# Nanobody design against an Acidobacteriota anti-sigma factor antagonist

The starting design is a 118-residue nanobody (VHH) that sits against a mostly helical surface of an anti-sigma factor antagonist from Acidobacteriota.

Target sequence: MGPNVEIEIRSLGEVRSLGDVKLIKLTGKITLGAAVDRLRENLDELMDNGTIRIILELSEVPMIDSSGIGLLVRCMTAAKQRGGAVKLLNPSKFTVQTLKMIGLLNLFEVFHVQDEAVASFN

Starting nanobody: QWQLVESGGGLVQAGGSLRLSCTASGFTVSTEVMGWYRQTAGNEREWVAFITSVGFTLYADSVKGRFTISRDNAKNTVYLQMNSLKPEDTAVYYCATLSYRSVRGTSWGQGTPVTVSS

The two are predicted to dock like this:
């Protein structure tokens, strides 16, 4: 029952005095249990330290369940409340279809090019 | 101009129930992701529940199994049925529409206060 998600965080520089943009690359399934718990802890720590501009890089995330989606919603709403945003980069076709099917796709801005995702914070 | 008006809050004993309402004007609730949030003194608003345009519902872990979000499209109204209330549910409750563009257009109304006494 060890964690089945890896988390890599990179700073992508300042956006016009709005602060740093953090790219969070996730590898593995984002599902109920240790994966969601560990991701929650990392996101909470980032936000506690003032991070409000987040790109979630999802190219190596084959699956996300309802617990993972709930966490993304919690993080997105917290960032938005503080004047920031959470944006999705390279979500799998399956993930996009899942979000569309349940009616949540419109909550997320989706990108397939990292530089475009960063520039969207301007 | 669009508007969201929350109502139905009040004082209730632990274990009791309340039903909150959120009536929209200027837009149609059934085409949006509609949500409930709550805020305690000195803290940020926290997400409670969403209902999507296709009727899918999603809940924060703290309220799952106790709260039910629903909507009445004819009345352009979203509801939050709160059962088995606990003192930690005490908060001001707000509803909102959400999309990735709502940073510009999200309007928080006055909310509806809920107090759950022990």
């Amino acid at each position: 029952m060890g964690p089945n998600v890896e988390i890599e965080i990179r700073s992508l520089g300042e956006v016009r005095s709005l602060g740093d943009v953090k790219l969070i690359k996730l590898t593995g399934k984002i599902t109920l249990g240790a994966a969601v718990d560990r991701l929650r802890e990392n996101l909470d720590e980032l936000m506690d330290n003032g991070t409000i501009r987040i790109i979630l890089e999802l190219s190596e995330v084959p699956m996300i369940d309802s617990s993972g989606i709930g966490l993304l919603v919690r993080c997105m709403t917290a960032a938005k409340q503080r004047g920031g945003a959470v944006k999705l980069l390279n979500p799998s076709k399956f993930t996009v279809q899942t979000l569309k099917m349940i009616g949540l796709l419109n909550l997320f801005e989706v990108f397939h090019v990292q530089d475009e995702a960063v520039a969207s914070f301007n | 101009q669009w508007q969201l008006v929350e109502s139905g809050g009040g004082l209730v004993q632990a274990g009791g129930s309340l039903r909150l309402s959120c009536t929209a004007s200027g837009f149609t609730v059934s085409t949006e992701v509609m949500g409930w949030y709550r805020q305690t003194a000195g803290n940020e608003r926290e997400w409670v529940a969403f209902i999507t345009s296709v009727g899918f519902t999603l809940y924060a872990d703290s309220v799952k199994g106790r709260f039910t979000i629903s909507r009445d499209n004819a009345k352009n109204t979203v509801y939050l049925q709160m059962n088995s209330l606990k003192p930690e549910d005490t908060a001001v409750y707000y509803c909102a529409t959400l999309s990735y563009r709502s940073v510009r257009g999200t309007s928080w109304g006055q909310g509806t206060p809920v107090t759950v006494s022990s």

Every structure and binding effect described here is computed, not measured. Numbering is sequential along each chain and follows no antibody scheme.

In the nanobody's framework, Y37 rests on target T77, W47 covers target G70 and V73, E44 forms a salt bridge with target R82, and the R45 backbone hydrogen-bonds to target Q81. V33 in CDR1 meets target L104 and L107. In CDR2, F50 lies against target V73 and L107, while T52, V54 and F56 gather around target I102. In CDR3, Y100 reaches target N106, F108 and E109, and T106 hydrogen-bonds to target K80. This design is the first lead, and each variant is built on the current lead and compared with it.

1. Predicted engagement of the target by the F56→L + Y100→F variant wanes sharply. In the lead, binder F56 leans on target I102, and binder Y100 shares a backbone hydrogen bond with target N106. The variant gives up an aromatic ring at one site and a hydroxyl at the other, but it cannot be placed reliably, so neither loss can be singled out.

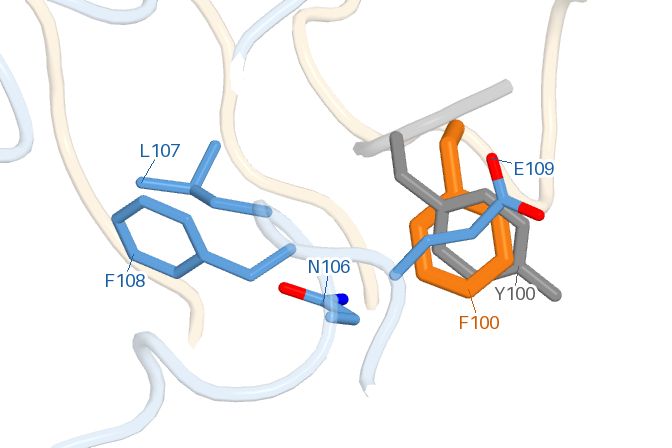
Y100→F beside target N106, L107, F108 and E109, with the old side chain gray, the new one orange and target residues blue. Each close-up shows one of several predicted models, with close polar atoms joined by dashes; the text counts only contacts that most of the models share.

2. The T52→S variant is predicted to bind the target about as well as the lead. Serine keeps the hydrogen bond to the backbone of target I102 and still touches target G103 and L104, but no longer presses against I102. Binder T106 also loses its hydrogen bond to target K80. Threonine's methyl group seems dispensable, and the lead is unchanged.

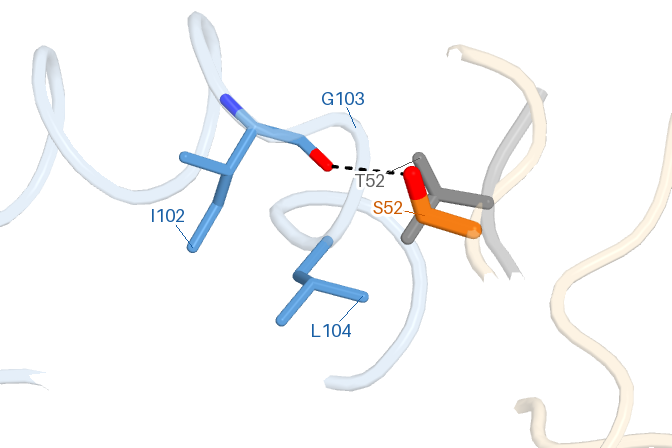
T52→S with target I102, G103 and L104.

3. If F50→I + Y100→I is tested, it is expected to come out ahead of the current lead. Binder I50 keeps target V73 and trades L107 for L104. Binder I100 keeps target N106 and F108 and gains L107, giving up E109 and the backbone hydrogen bond. The bond from binder T106 to target K80 also goes. Branched aliphatic side chains may fit this leucine-bearing surface better than rings, though either substitution could be responsible. Both are carried forward.

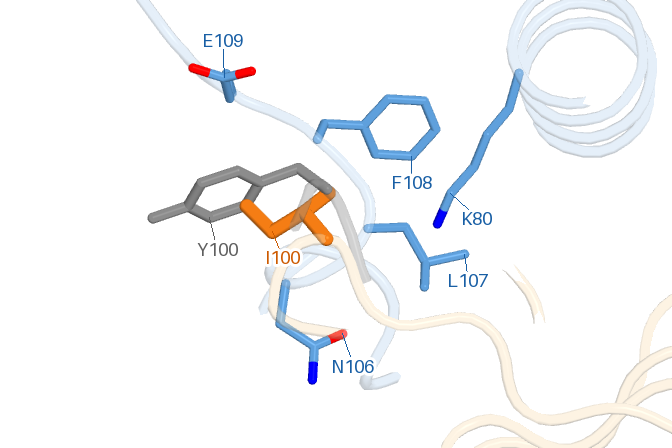
Y100→I with target K80, N106, L107, F108 and E109.

4. I100→M has essentially no effect on predicted binding. Isoleucine touches target N106, L107 and F108, whereas the longer, more flexible methionine touches target L107 and E109. The site appears to accept different hydrophobic shapes. The lead keeps I100.

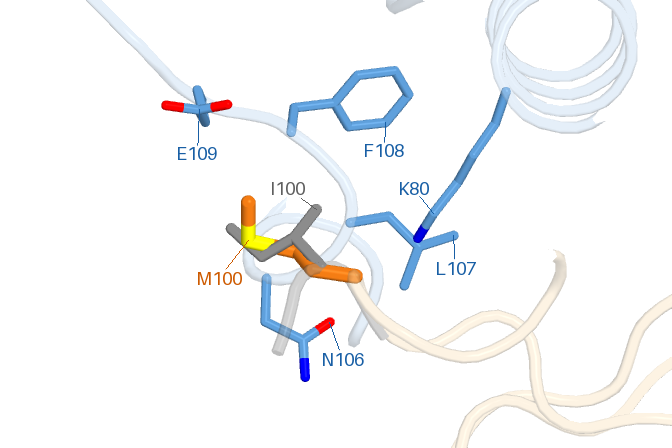
I100→M with target K80, N106, L107, F108 and E109.

5. The T52→S mutant, now alongside binder I50 and I100, is predicted to bind the target more avidly than the current lead. Serine again keeps the hydrogen bond to the backbone of target I102 while shedding its packing there, and this time binder F56 gains contact with target L104. The smaller side chain may let CDR2 settle closer in this background, so a previously neutral substitution can be worth revisiting. S52 joins the lead.

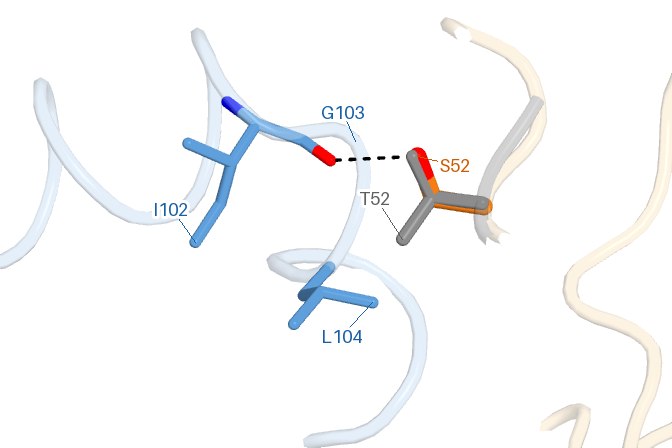
T52→S beside target I102, G103 and L104.

6. Modeling suggests that V33→I + L58→N, versus the current lead, greatly loosens binding to the target. In the lead, binder V33 sits against target L104 and L107, and binder L58 against target I69. No dependable arrangement emerges for the variant. Crowding at the first site and a polar amide at the second are both plausible causes. The pair is dropped.

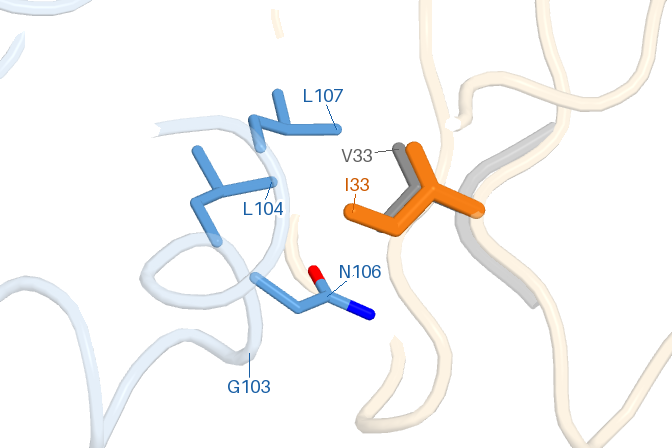
V33→I, with the variant laid onto the earlier design's pose, near target G103, L104, N106 and L107.

7. Computed engagement of the target by the V54→G variant falls steeply. Valine rests on target I102, while glycine makes no lasting contact. Binder F56 also loses target L104, and binder E44 loses target Q81. Removing the side chain probably both uncovers a hydrophobic spot and makes the loop more flexible. V54 stays.

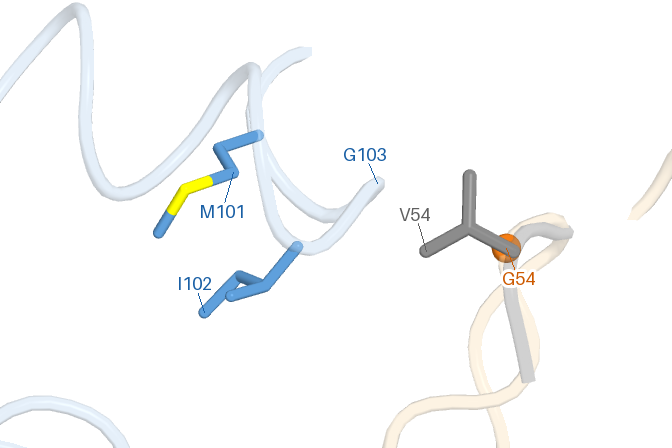
V54→G with target M101, I102 and G103.

8. The S99→D + T106→D variant is predicted to bind the target better. Binder S99 had a backbone hydrogen bond to target K80, whereas D99 lies against target N106. Binder position 106, without a stable contact in the lead, now forms a salt bridge with target K80. Pairing a carboxylate with that lysine may outweigh the lost contact between binder I50 and target V73, although neither aspartate is introduced alone. Both enter the lead.

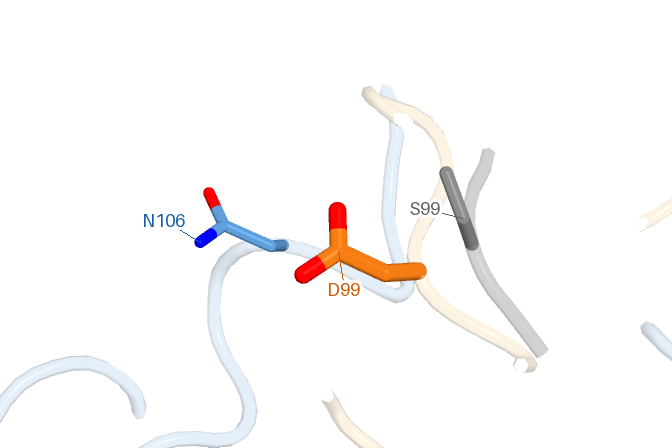
S99→D with target N106.

9. If S52→V + L98→F is tested, it is expected to come out far behind the current lead. Valine lacks the hydroxyl that binder S52 offers to the backbone of target I102. Phenylalanine adds bulk where binder L98 only grazes target T77, N106 and L107. Either could matter, but the variant's placement is too uncertain to tell. Neither is kept.

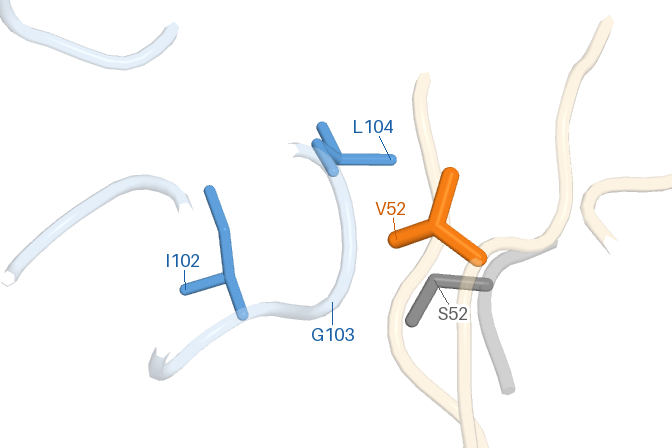
S52→V, with the variant laid onto the earlier design's pose, near target I102, G103 and L104.

10. S52→Q greatly weakens predicted binding. Serine tucks against target G103 and L104 and bonds to the I102 backbone. With glutamine the nanobody docks differently, and the new side chain merely brushes target I64 and T98. Glutamine can form hydrogen bonds too, but is probably too long for the original niche. S52 stays.

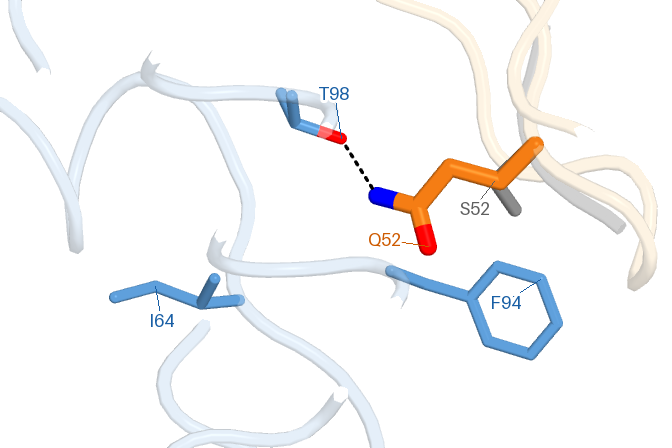
S52→Q, with the old binder laid onto the new pose, near target I64, F94 and T98.

11. The S52→Y + S53→N mutant is expected to bind the target far less avidly than the current lead. In the lead, binder S52 fits against target I102 through L104, and binder S53 skims target G103. The variant yields no trustworthy complex. Tyrosine probably overfills the space, consistent with the glutamine result, though asparagine may contribute. The lead stands.

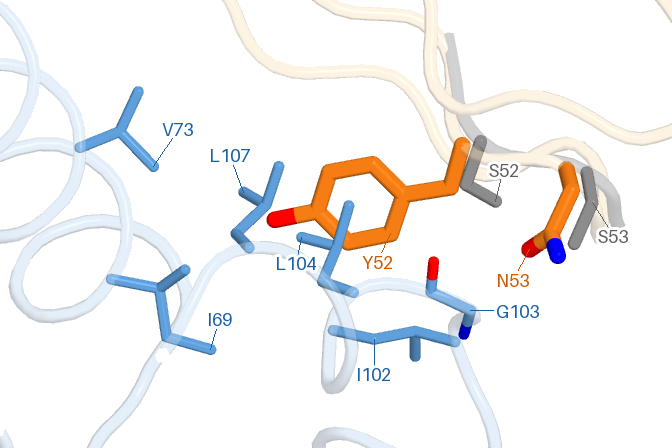
S52→Y + S53→N, with the variant laid onto the earlier design's pose, near target I69, V73, I102, G103, L104 and L107.

12. The modeled complex suggests that T57→I, versus the current lead, loosens binding to the target. Neither side chain touches the target consistently, so the contacts do not explain the result. The binder keeps T57.

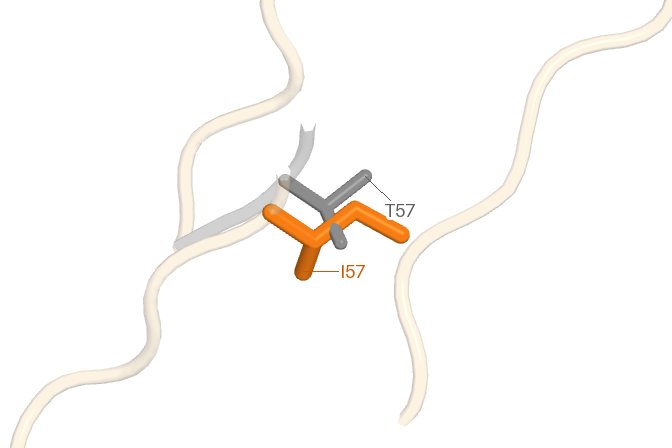
T57→I, with no target residue close enough to be drawn.

13. Predicted engagement of the target by the V54→S + D99→N variant drops markedly. Binder S54 replaces valine's nonpolar contact with target I102 by a hydrogen bond to its backbone. Binder N99 only skims target N106, where D99 sat firmly. Binder I100 loses a backbone hydrogen bond to target N106, which the lead has by now regained, and binder E44 loses target Q81. Lost hydrophobic cover, a disturbed CDR3 or both may be responsible. The pair is set aside.

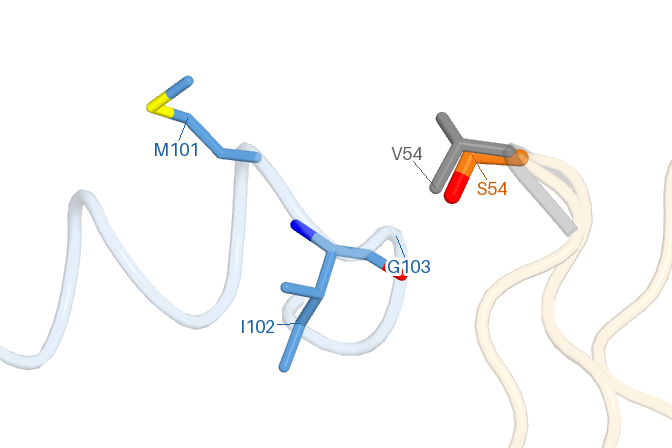
V54→S with target M101, I102 and G103.

14. The V54→W + R101→L variant is predicted to bind the target far worse. The nanobody adopts another pose, in which position 54 leaves target I102 for target V36, R40, G70, L71 and R74. Binder position 101 exchanges a faint contact with target N106 for faint ones with target M101 and I102. Tryptophan may be too large for valine's site, and its broad new footprint does not mean a better interface. Neither substitution is kept.

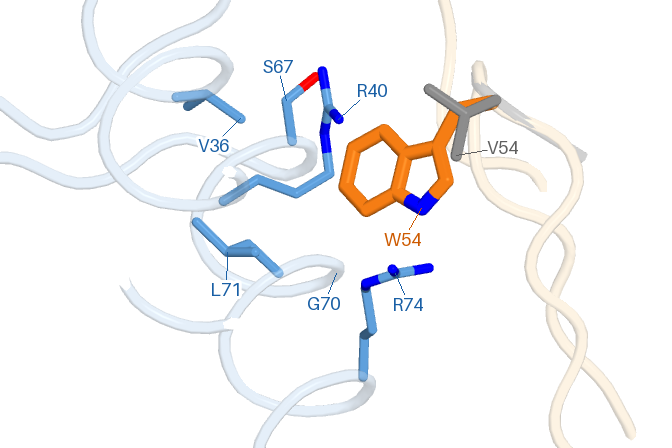
V54→W, with the old binder laid onto the new pose, near target V36, R40, S67, G70, L71 and R74.

15. If V54→Q is tested, it is expected to finish far behind the current lead. Glutamine still reaches target I102 and adds G103, but binder W47 loses target G70, and binder D61 loses its salt bridge with target R40. A long polar side chain seems a poor substitute for compact, nonpolar valine, with effects that spread into the framework. V54 remains.

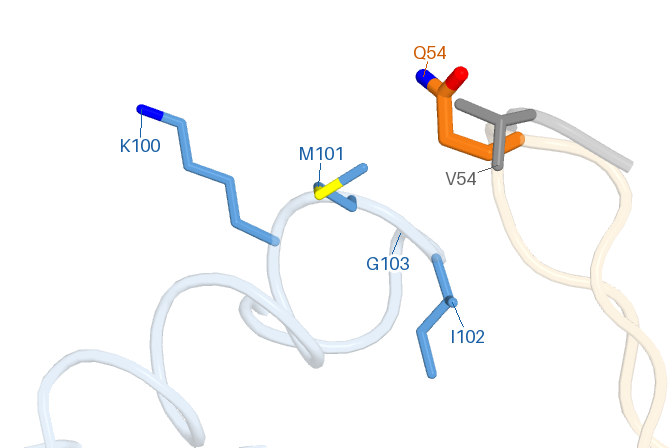
V54→Q with target K100, M101, I102 and G103.

16. I100→L has no appreciable effect on computed binding. Both isomers make the backbone hydrogen bond with target N106 and lie along target N106, L107, F108 and E109. As with methionine, the exact shape of the hydrophobic side chain seems to matter little. I100 is retained.

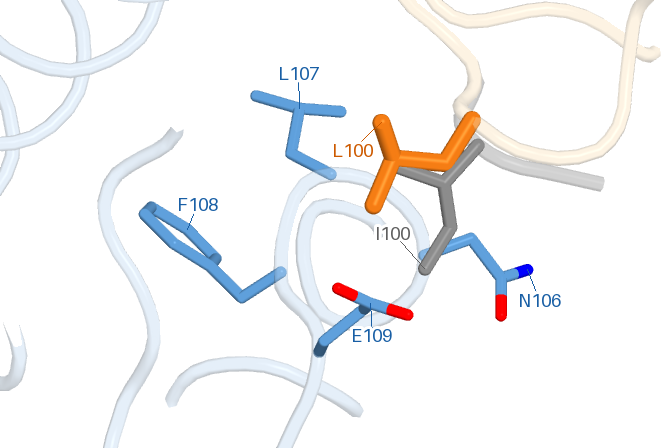
I100→L with target N106, L107, F108 and E109.

17. The S52→T + V54→S mutant is predicted to bind the target much less avidly than the current lead. Binder T52 keeps its hydrogen bond and presses on target I102 again, while binder S54 swaps packing against that residue for a hydrogen bond to its backbone. Binder V33 loses target L104. The pair reverses an earlier gain, and the added hydrogen bond apparently cannot offset that and the loss of valine. The lead is unchanged.

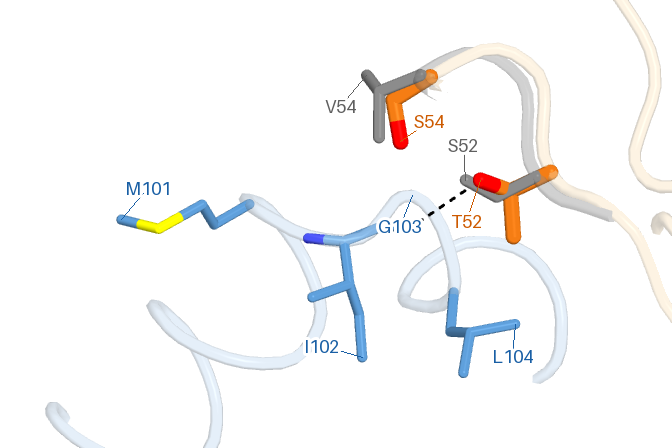
S52→T + V54→S with target M101, I102, G103 and L104.

18. The modeled complex suggests that E32→Y, versus the current lead, tightens binding to the target. Neither residue holds a stable contact with the target. Elsewhere, binder L98 gains target K80, while binder I100 loses target L107 and E109. These shifts do not clearly explain the gain, which may come indirectly from loop shape or the removal of a negative charge. Y32 is carried forward.

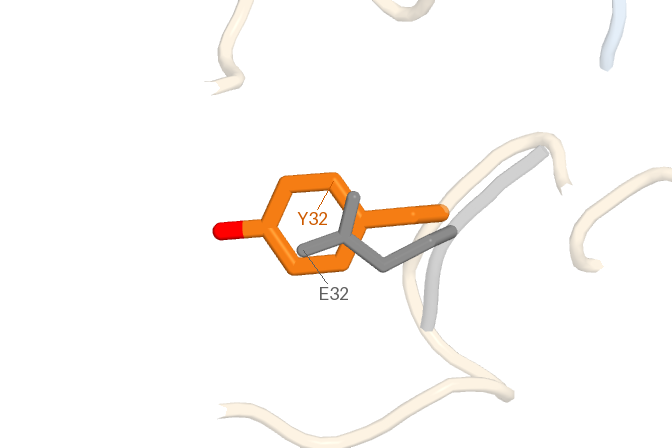
E32→Y, with no target residue close enough to be drawn.

19. Predicted engagement of the target by the V54→W + L58→N variant wanes severely. In the lead, binder V54 covers target I102, and binder L58 rests on target S66 and I69. The variant has no reliable docking position. Excess bulk or lost hydrophobic contact could be the cause. Each substitution also appears in an earlier unfavorable pair, but neither is tried alone. Both are discarded.

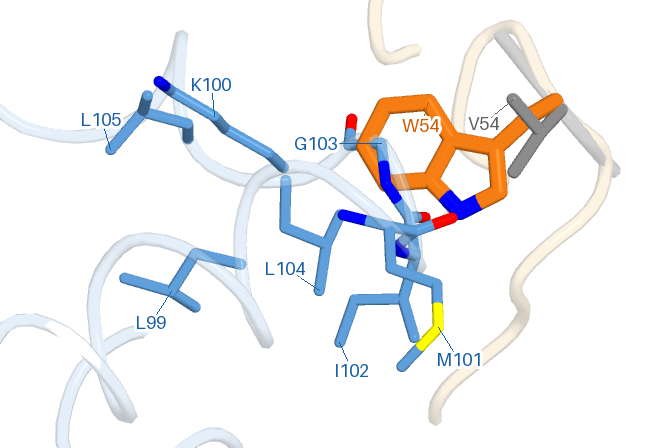
V54→W, with the variant laid onto the earlier design's pose, near target L99 through L105.

The best design is variant 18, which carries E32→Y + F50→I + T52→S + S99→D + Y100→I + T106→D and is predicted to bind far better than the starting nanobody.

Final sequence: QWQLVESGGGLVQAGGSLRLSCTASGFTVSTYVMGWYRQTAGNEREWVAIISSVGFTLYADSVKGRFTISRDNAKNTVYLQMNSLKPEDTAVYYCATLDIRSVRGDSWGQGTPVTVSS

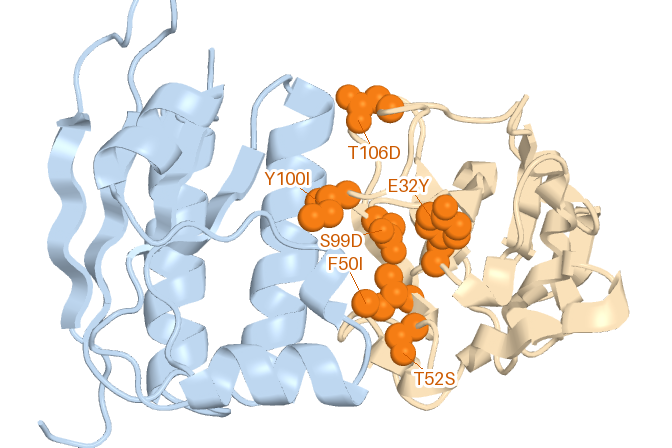
The whole final complex, with the target pale blue, the binder pale orange and side chains that differ from the start as orange spheres.

The predictions favor a binder whose CDR2 fits closely around target I102, G103 and L104. Binder position 52 does best with a small hydroxyl side chain that bonds to the target backbone, with serine matching or beating threonine. Position 54 favors compact, nonpolar valine. Binder V33, I50, F56 and L58 surround them with hydrophobic contacts to target I69, V73, I102, L104 and L107, though none is varied alone.

In CDR3, the predictions favor a hydrophobic residue at binder position 100, where isoleucine, leucine and methionine fare alike, and the aspartate pair at 99 and 106, facing target N106 and K80. Binder D106 still touches that lysine in the final complex, though without the salt bridge. Framework residues Y37, E44, R45, W47 and D61, never varied, hold the target's helices, with salt bridges to target R82 and R40.

The predictions argue against long or bulky side chains at binder position 52, and against glycine or glutamine at 54. Pairs that place valine at 52, serine or tryptophan at 54, or asparagine at 58 also fare poorly. Positions outside the contact surface deserve attention too: tyrosine is favored over glutamate at binder position 32, and threonine over isoleucine at 57.